# Changing a minibinder against an anti-sigma factor antagonist

The target is a Streptomyces anti-sigma factor antagonist, or possibly one domain of it.

Target sequence: MTELITGIRRIRNGTILAVRGELDFHSAELFHRTLRELTHNPGEVLVIDLDGLEFCDSSGITGFITARHRAVDAGARVALVNVPAHTARVLSIMGLDGILPAHPTVEAALDDGVRPTGTTGA

Starting binder sequence: SLALYKEVLEEVREVVKEPNEESTMKLAVDYVAYKTGAMTKERLIENLRKIVDDEQVEAFKELI

Predicted structure:
Amino acid sequence: MTELITGIRRIRNGTILAVRGELDFHSAELFHRTLRELTHNPGEVLVIDLDGLEFCDSSGITGFITARHRAVDAGARVALVNVPAHTARVLSIMGLDGILPAHPTVEAALDDGVRPTGTTGA
Amino acid sequence: SLALYKEVLEEVREVVKEPNEESTMKLAVDYVAYKTGAMTKERLIENLRKIVDDEQVEAFKELI
């Protein structure tokens, strides 16, 4: 069992929330406490960096939706980076990739979090 | 994809006696994760115990 490890780092126009280990029903409360520590300002971005995320279930995905809701309510946006392939597939099947846009890097998320390549139709 | 999501929701609704929107969504996500190989059967069953009662867990185990 891999413990959930979170880290918060402020940057010029937002926050990077690093998430490592297992995010599941057991660790979800810790994740939500971490979300409550975040401060969002209008025009900023919350980047959720999933490099090192080993497991994610419905509790984890619900947590990302909560993070988005809180950011959007404050006038900020959310972006995911370094999403493991198995999690990205679940998000796609559930139709959540439009509201939790994923990018290959933090730099890409900071430039534009709106339109990942695989989501634009003709 | 969308078809798989709708199929999963229908199967969850057949098992869950008193569904609510949040519980149904959580089960659907976990079931999709199981169907796609992101989650083991044992982990799915563990999560079910957090969402539904023991009778519903046993009914769901018969489905999968």

Every structure and outcome here comes from a prediction model, and none was measured in an experiment.

## 1. What does p.Ala33Glu do?

This mutant is predicted to bind far more weakly than the starting design, which remains the reference. Ala33, in the binder's second helix, only grazes target Val90. With glutamate there, the model cannot place the binder reliably. A larger, charged side chain probably fits poorly beside that nonpolar residue.

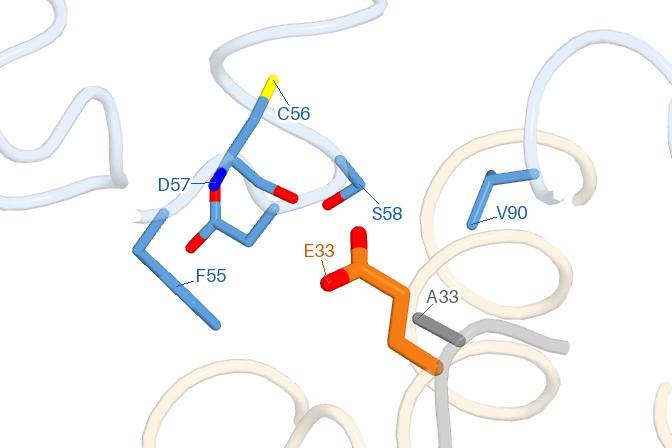
The p.Ala33Glu site, with the old side chain in gray, the new one in orange, and target Phe55, Cys56, Asp57, Ser58 and Val90 in blue. Only one of the repeated predictions is pictured each time, with dashes for its possible hydrogen bonds; the discussion ignores those that don't recur across predictions.

## 2. How does p.Tyr5Arg fare?

It comes out far ahead in the prediction and becomes the reference. Tyr5, in the first helix, rests against target Met94. Arginine keeps that contact, adds target Ile93 and hydrogen bonds to the Met94 backbone, although binder Met39 loses touch with target Phe55. The gain plausibly comes from a long stem that covers nonpolar surface while its tip reaches a backbone oxygen.

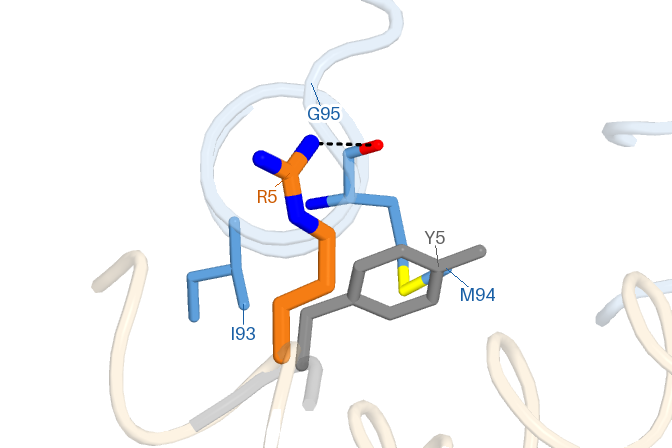
The p.Tyr5Arg change beside target Ile93, Met94 and Gly95.

## 3. What happens with p.Ala28Tyr and p.Glu46Asp together?

The pair is far less likely to bind, by the model, and is dropped. In the reference, Ala28 in the second helix touches target Met94, and Glu46 in the third touches target Phe25. The mutant has no dependable placement on the target. Crowding by tyrosine is one possible cause, but this mutant cannot separate the two changes.

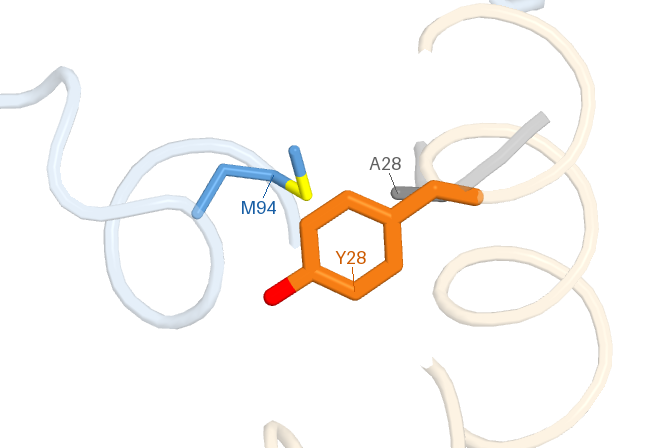
The p.Ala28Tyr change with target Met94.

## 4. What about p.Arg5Lys with p.Lys26Arg?

The prediction is about level, so the reference stays. Lys5 keeps the hydrogen bond to the target's Met94 backbone but loses Ile93. In the second helix, Arg26 still touches target Ser58 and adds Thr62, without the backbone hydrogen bond that Lys26 makes to Ser58. Binder Met39 regains target Phe55. Both changes preserve length and charge fairly well, so each may be harmless, or their effects may cancel.

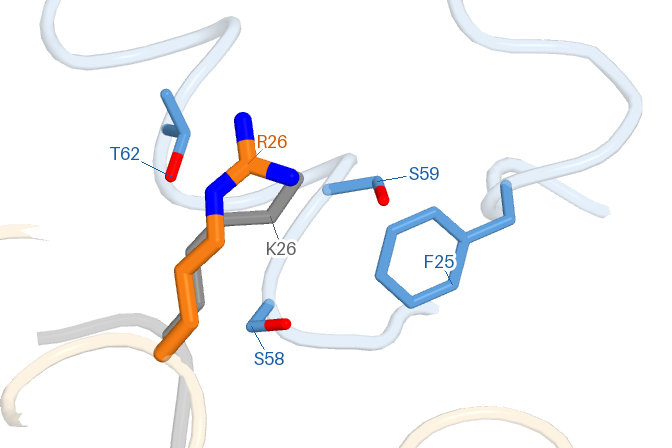
The p.Lys26Arg change among target Phe25, Ser58, Ser59 and Thr62.

## 5. What follows from p.Arg43Glu?

Predicted binding is much weaker, and the change is discarded. Arg43, in the third helix, forms salt bridges with target Glu22 and Asp24 and leans on Phe55. Glutamate keeps only the Phe55 contact. Reversing the charge likely turns attraction to this acidic patch into repulsion.

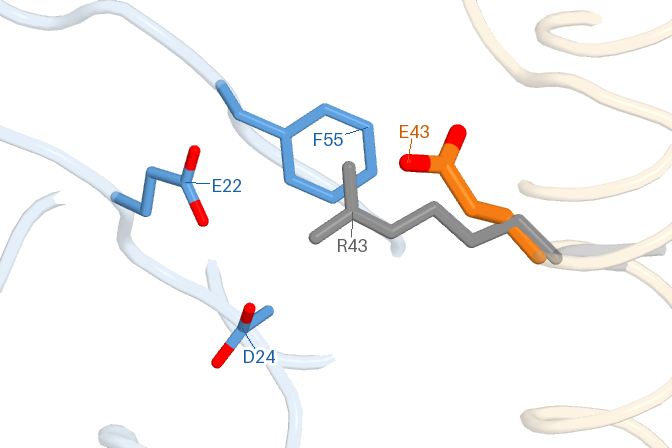
The p.Arg43Glu change facing target Glu22, Asp24 and Phe55.

## 6. How does p.Arg5His compare?

It falls behind the reference in the prediction and is not kept. Histidine still touches target Ile93 and Met94, but its hydrogen bond goes to the backbone of Ile93 instead of Met94. A shorter, mostly neutral ring may suit this helix end less well than a flexible, positive side chain.

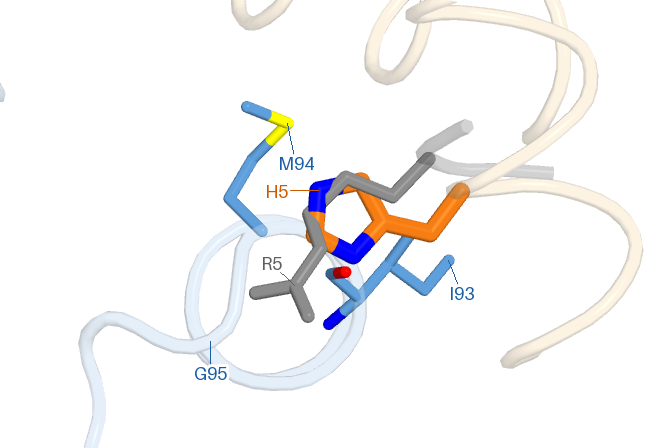
The p.Arg5His change near target Ile93, Met94 and Gly95.

## 7. What is the effect of p.Lys26Met?

This mutant is predicted to bind more tightly and takes over as the reference. Like lysine, Met26 touches target Ser58 and makes a backbone hydrogen bond to it, but it also reaches Phe25 and Ser59. Binder Asp30 no longer sits close to the like charge of target Asp57. An uncharged, flexible side chain probably settles more readily against the aromatic ring.

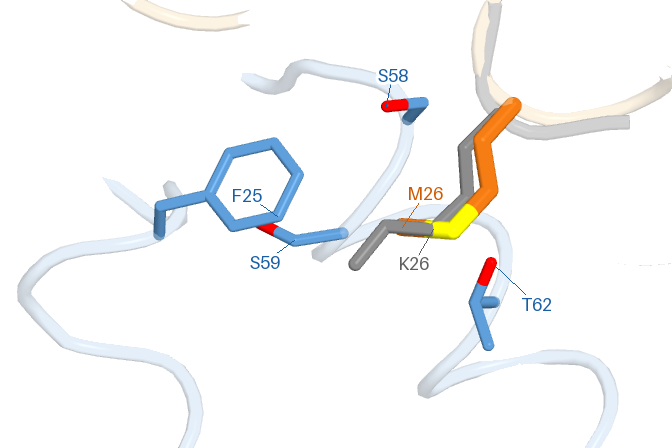
The p.Lys26Met change with target Phe25, Ser58, Ser59 and Thr62.

## 8. Where does p.Asn47His leave the binder?

It is less likely to bind, by the model, so asparagine stays. Asn47, in the third helix, touches target Phe25 and hydrogen bonds to Asp57. Histidine still touches both, but hydrogen bonds to target Ser58 and Ser59 instead. Binder Met26 and Ile51 lose target Phe25, while Glu46 gains it and Met39 gains Phe55. The added contacts apparently do not make up for the lost Asp57 bond and the rearrangement around Phe25.

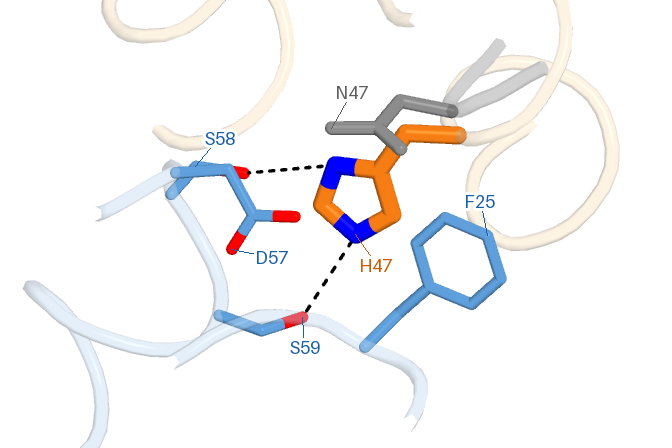
The p.Asn47His change among target Phe25, Asp57, Ser58 and Ser59.

## 9. What does p.Ala28Phe do?

It lands far behind in the prediction and is set aside. Phenylalanine touches target Met94, as alanine does, and binder Val29 gains target Ile61. However, binder Leu4 loses target Ile93, Arg5 loses Met94, and Met26 loses its backbone bond to Ser58. The ring seems to push neighboring residues off the target, which would also fit the earlier tyrosine mutant.

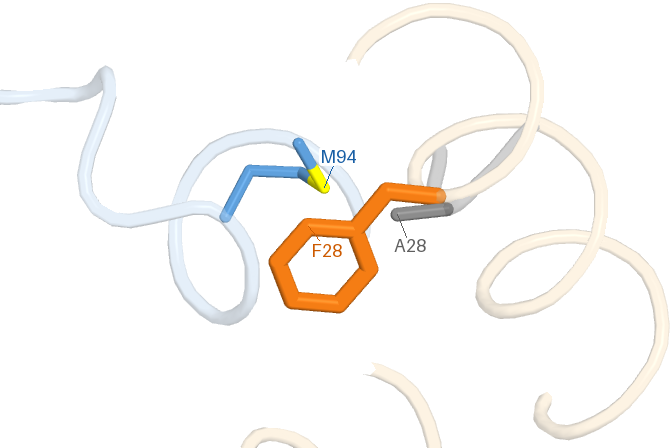
The p.Ala28Phe change next to target Met94.

## 10. How does the model respond to p.Asp30Leu?

It predicts much weaker binding, and the reference holds. Asp30, in the second helix, hydrogen bonds to both the backbone and side chain of target Ser58. Leucine can make neither bond with its side chain, and it ends up against target Met94 as the binder docks differently. This suggests that Asp30 fixes the binder's orientation.

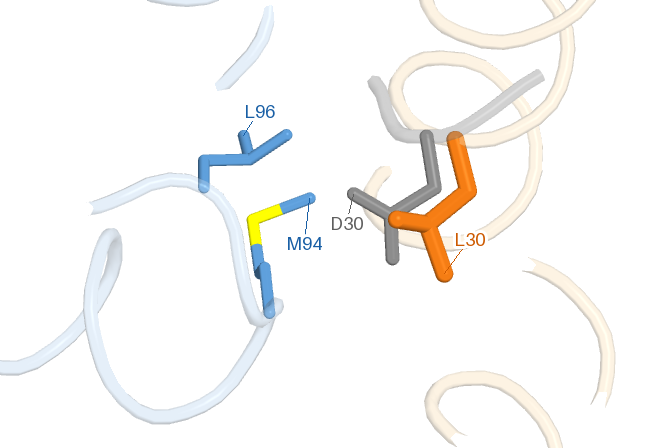
The p.Asp30Leu change with target Met94 and Leu96, the old binder superimposed on the mutant's pose.

## 11. What comes of p.Arg5Pro?

The mutant is predicted to bind more weakly, so arginine remains. Proline touches the same target residues, Ile93 and Met94. Binder Val29 gains target Ile61, but Leu4 loses Ile93 and Met26 loses its backbone bond to Ser58. Proline cannot donate a hydrogen bond and may distort the first helix.

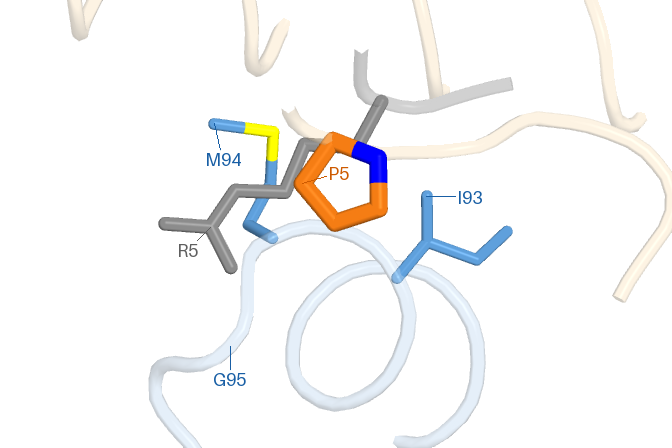
The p.Arg5Pro change beside target Ile93, Met94 and Gly95.

## 12. How does p.Ala28Val turn out?

It roughly ties with the reference in the prediction and is not adopted. Valine keeps alanine's contact with target Met94. Binder Met39 gains target Phe55, but Val32 loses Val90 and Met94, Met26 loses its backbone bond to Ser58, and Asp30 again lies near target Asp57. Position 28 appears to have room for a small branched side chain, though not a ring.

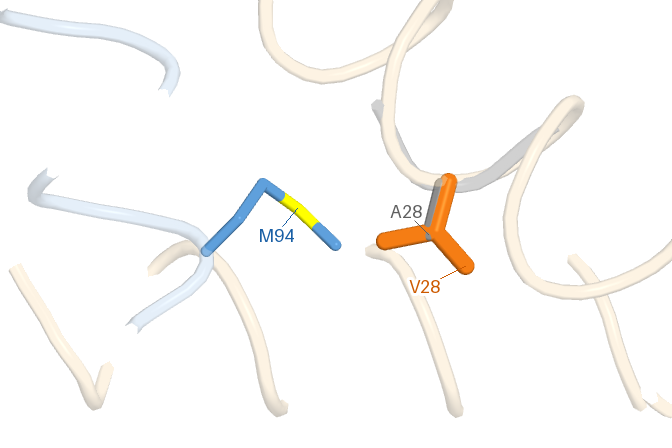
The p.Ala28Val change with target Met94.

## 13. What do p.Met26Asn and p.Ala38Leu do together?

They make binding far less likely, by the model, and neither is kept. Asn26 still touches target Ser58 and hydrogen bonds to Thr62, but gives up Phe25, Ser59 and the backbone bond to Ser58. Leu38, in a loop, touches target His86 just as alanine does, and binder Asp30 is close to target Asp57. Either the shorter side chain at 26 or the bulkier one at 38 could be responsible.

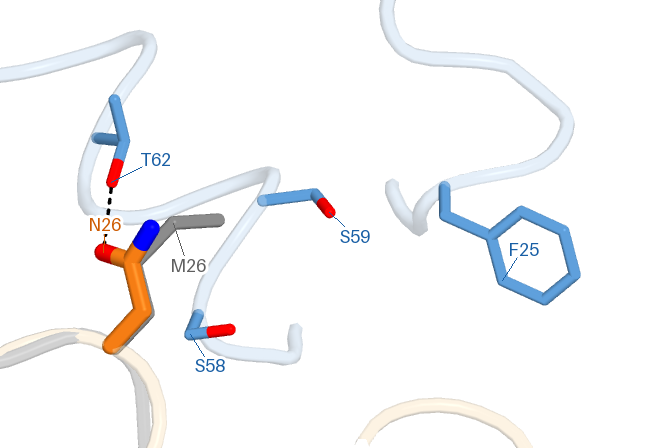
The p.Met26Asn change among target Phe25, Ser58, Ser59 and Thr62.

## 14. What about p.Met39Phe with p.Lys50Trp?

Predicted binding is about the same, and the reference stands. In the loop, Phe39 adds target Phe55 to methionine's contact with Asp57. In the third helix, Trp50 adds target His26 to lysine's contact with Phe25. Binder Arg43, however, loses its salt bridge to target Glu22, which may offset any benefit from the rings.

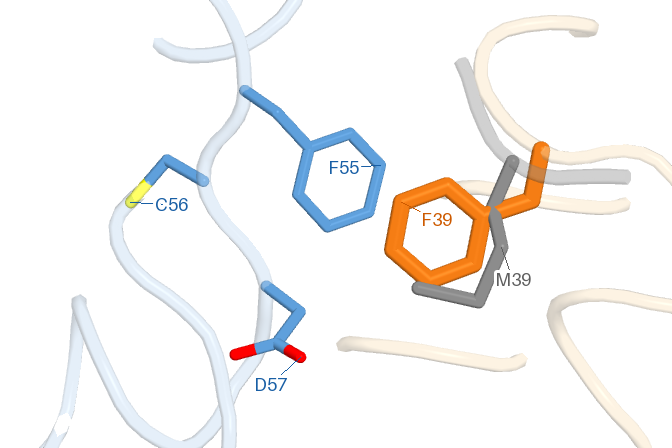
The p.Met39Phe change near target Phe55, Cys56 and Asp57.

## 15. How do p.Ser23Gln and p.Thr36Ile fare?

This pair of second-helix changes comes out ahead in the prediction, and both enter the reference. Neither serine nor glutamine at 23 touches the target consistently, and Ile36 meets target Arg89 as threonine does. Binder Met25 gains target Thr62, while Met26 loses its backbone bond to Ser58. These contacts do not clearly explain the gain. Both new residues favor helices more than the old ones, which may help, but neither can be credited alone.

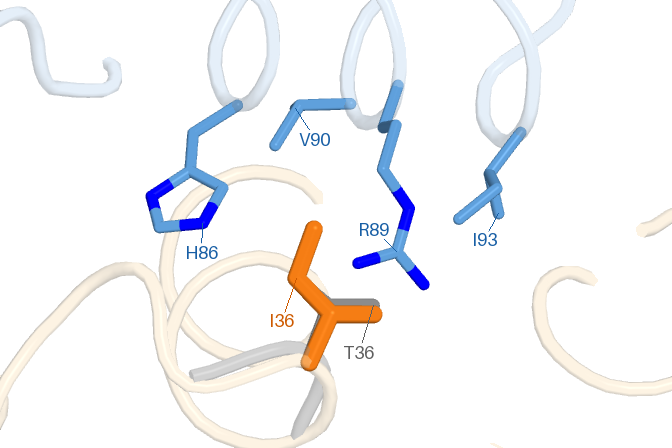
The p.Thr36Ile change with target His86, Arg89, Val90 and Ile93.

## 16. What happens with p.Arg43Leu?

The model expects weaker binding, so arginine is retained. Leucine keeps the contact with target Phe55 but cannot form the salt bridge to Glu22, and binder Val32 loses target Met94. Together with the glutamate mutant, this suggests that removing the positive charge is costly and reversing it is costlier.

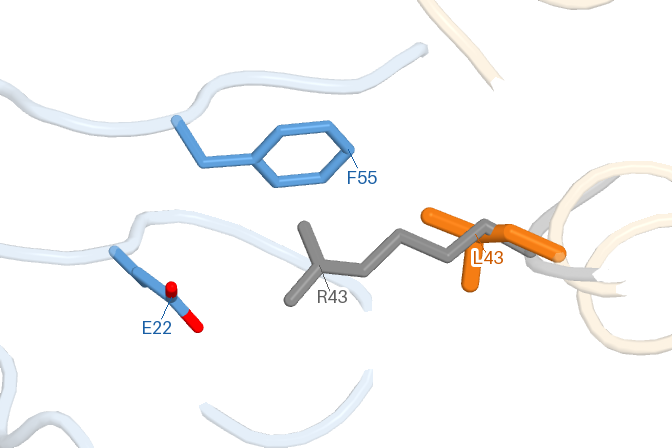
The p.Arg43Leu change facing target Glu22 and Phe55.

## 17. What does p.Val29Ile do?

It comes out about even in the prediction, and valine stays. Val29, in the second helix, touches target Ser58 and Met94. Isoleucine also reaches Ile61, while binder Met25 loses target Thr62. The site seems to accept either branched nonpolar residue.

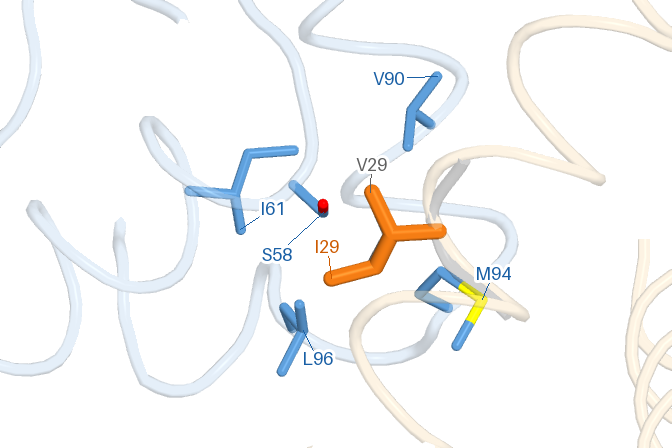
The p.Val29Ile change among target Ser58, Ile61, Val90, Met94 and Leu96.

## 18. How does p.Glu46Arg compare?

The mutant is about as likely to bind as the reference, by the model, and is not carried forward. Glu46 hydrogen bonds to target His26, whereas arginine finds no lasting partner on the target. That bond probably contributes little.

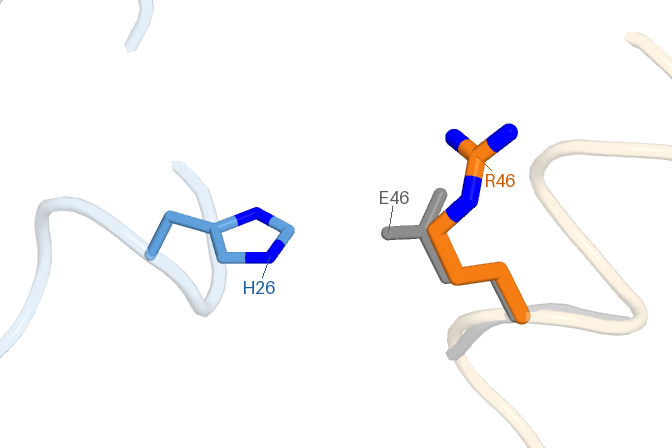
The p.Glu46Arg change with target His26.

## 19. What is the effect of p.Lys50Ala?

Predicted binding hardly moves, leaving the reference in place. Alanine still touches target Phe25, so lysine's length and charge appear unnecessary for that contact.

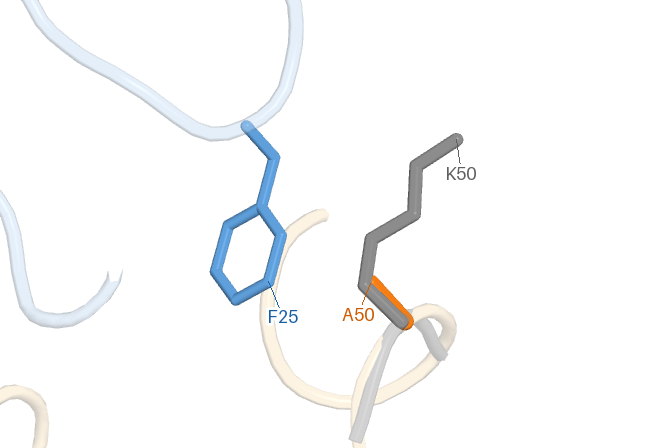
The p.Lys50Ala change beside target Phe25.

## What does this target want from a binder?

The best design carries p.Tyr5Arg, p.Ser23Gln, p.Lys26Met and p.Thr36Ile. It is predicted to bind far more tightly than the starting design, and the model is confident of its interface.

Its sequence is: SLALRKEVLEEVREVVKEPNEEQTMMLAVDYVAYKIGAMTKERLIENLRKIVDDEQVEAFKELI

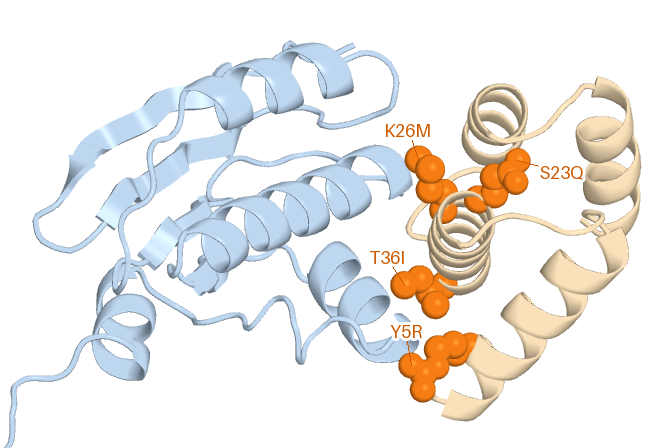
The whole complex, with the target in pale blue, the binder in pale orange and the side chains that differ from the start as orange spheres.

The predictions favor nonpolar cover for target Ile93 and Met94, supplied by binder Leu4, Ala28, Val29 and Val32. Position 28 does best with alanine or valine, and 29 takes valine or isoleucine. Beside them, position 5 favors a long, positive side chain that reaches the target's Met94 backbone. Methionine at 26 spans target Phe25, Ser58 and Ser59, while Gln23 and Ile36 are supported only as a pair.

The model also favors specific polar partners: binder Asp30 for target Ser58, Asn47 for Asp57, and Arg43 for Glu22. Binder positions 46 and 50 appear more forgiving.

The predictions argue against an aromatic ring at 28, glutamate at 33, histidine or proline at 5, leucine at 30, histidine at 47, and loss of the positive charge at 43. Touching more target residues does not by itself improve predicted binding, particularly when existing hydrogen bonds or salt bridges are lost.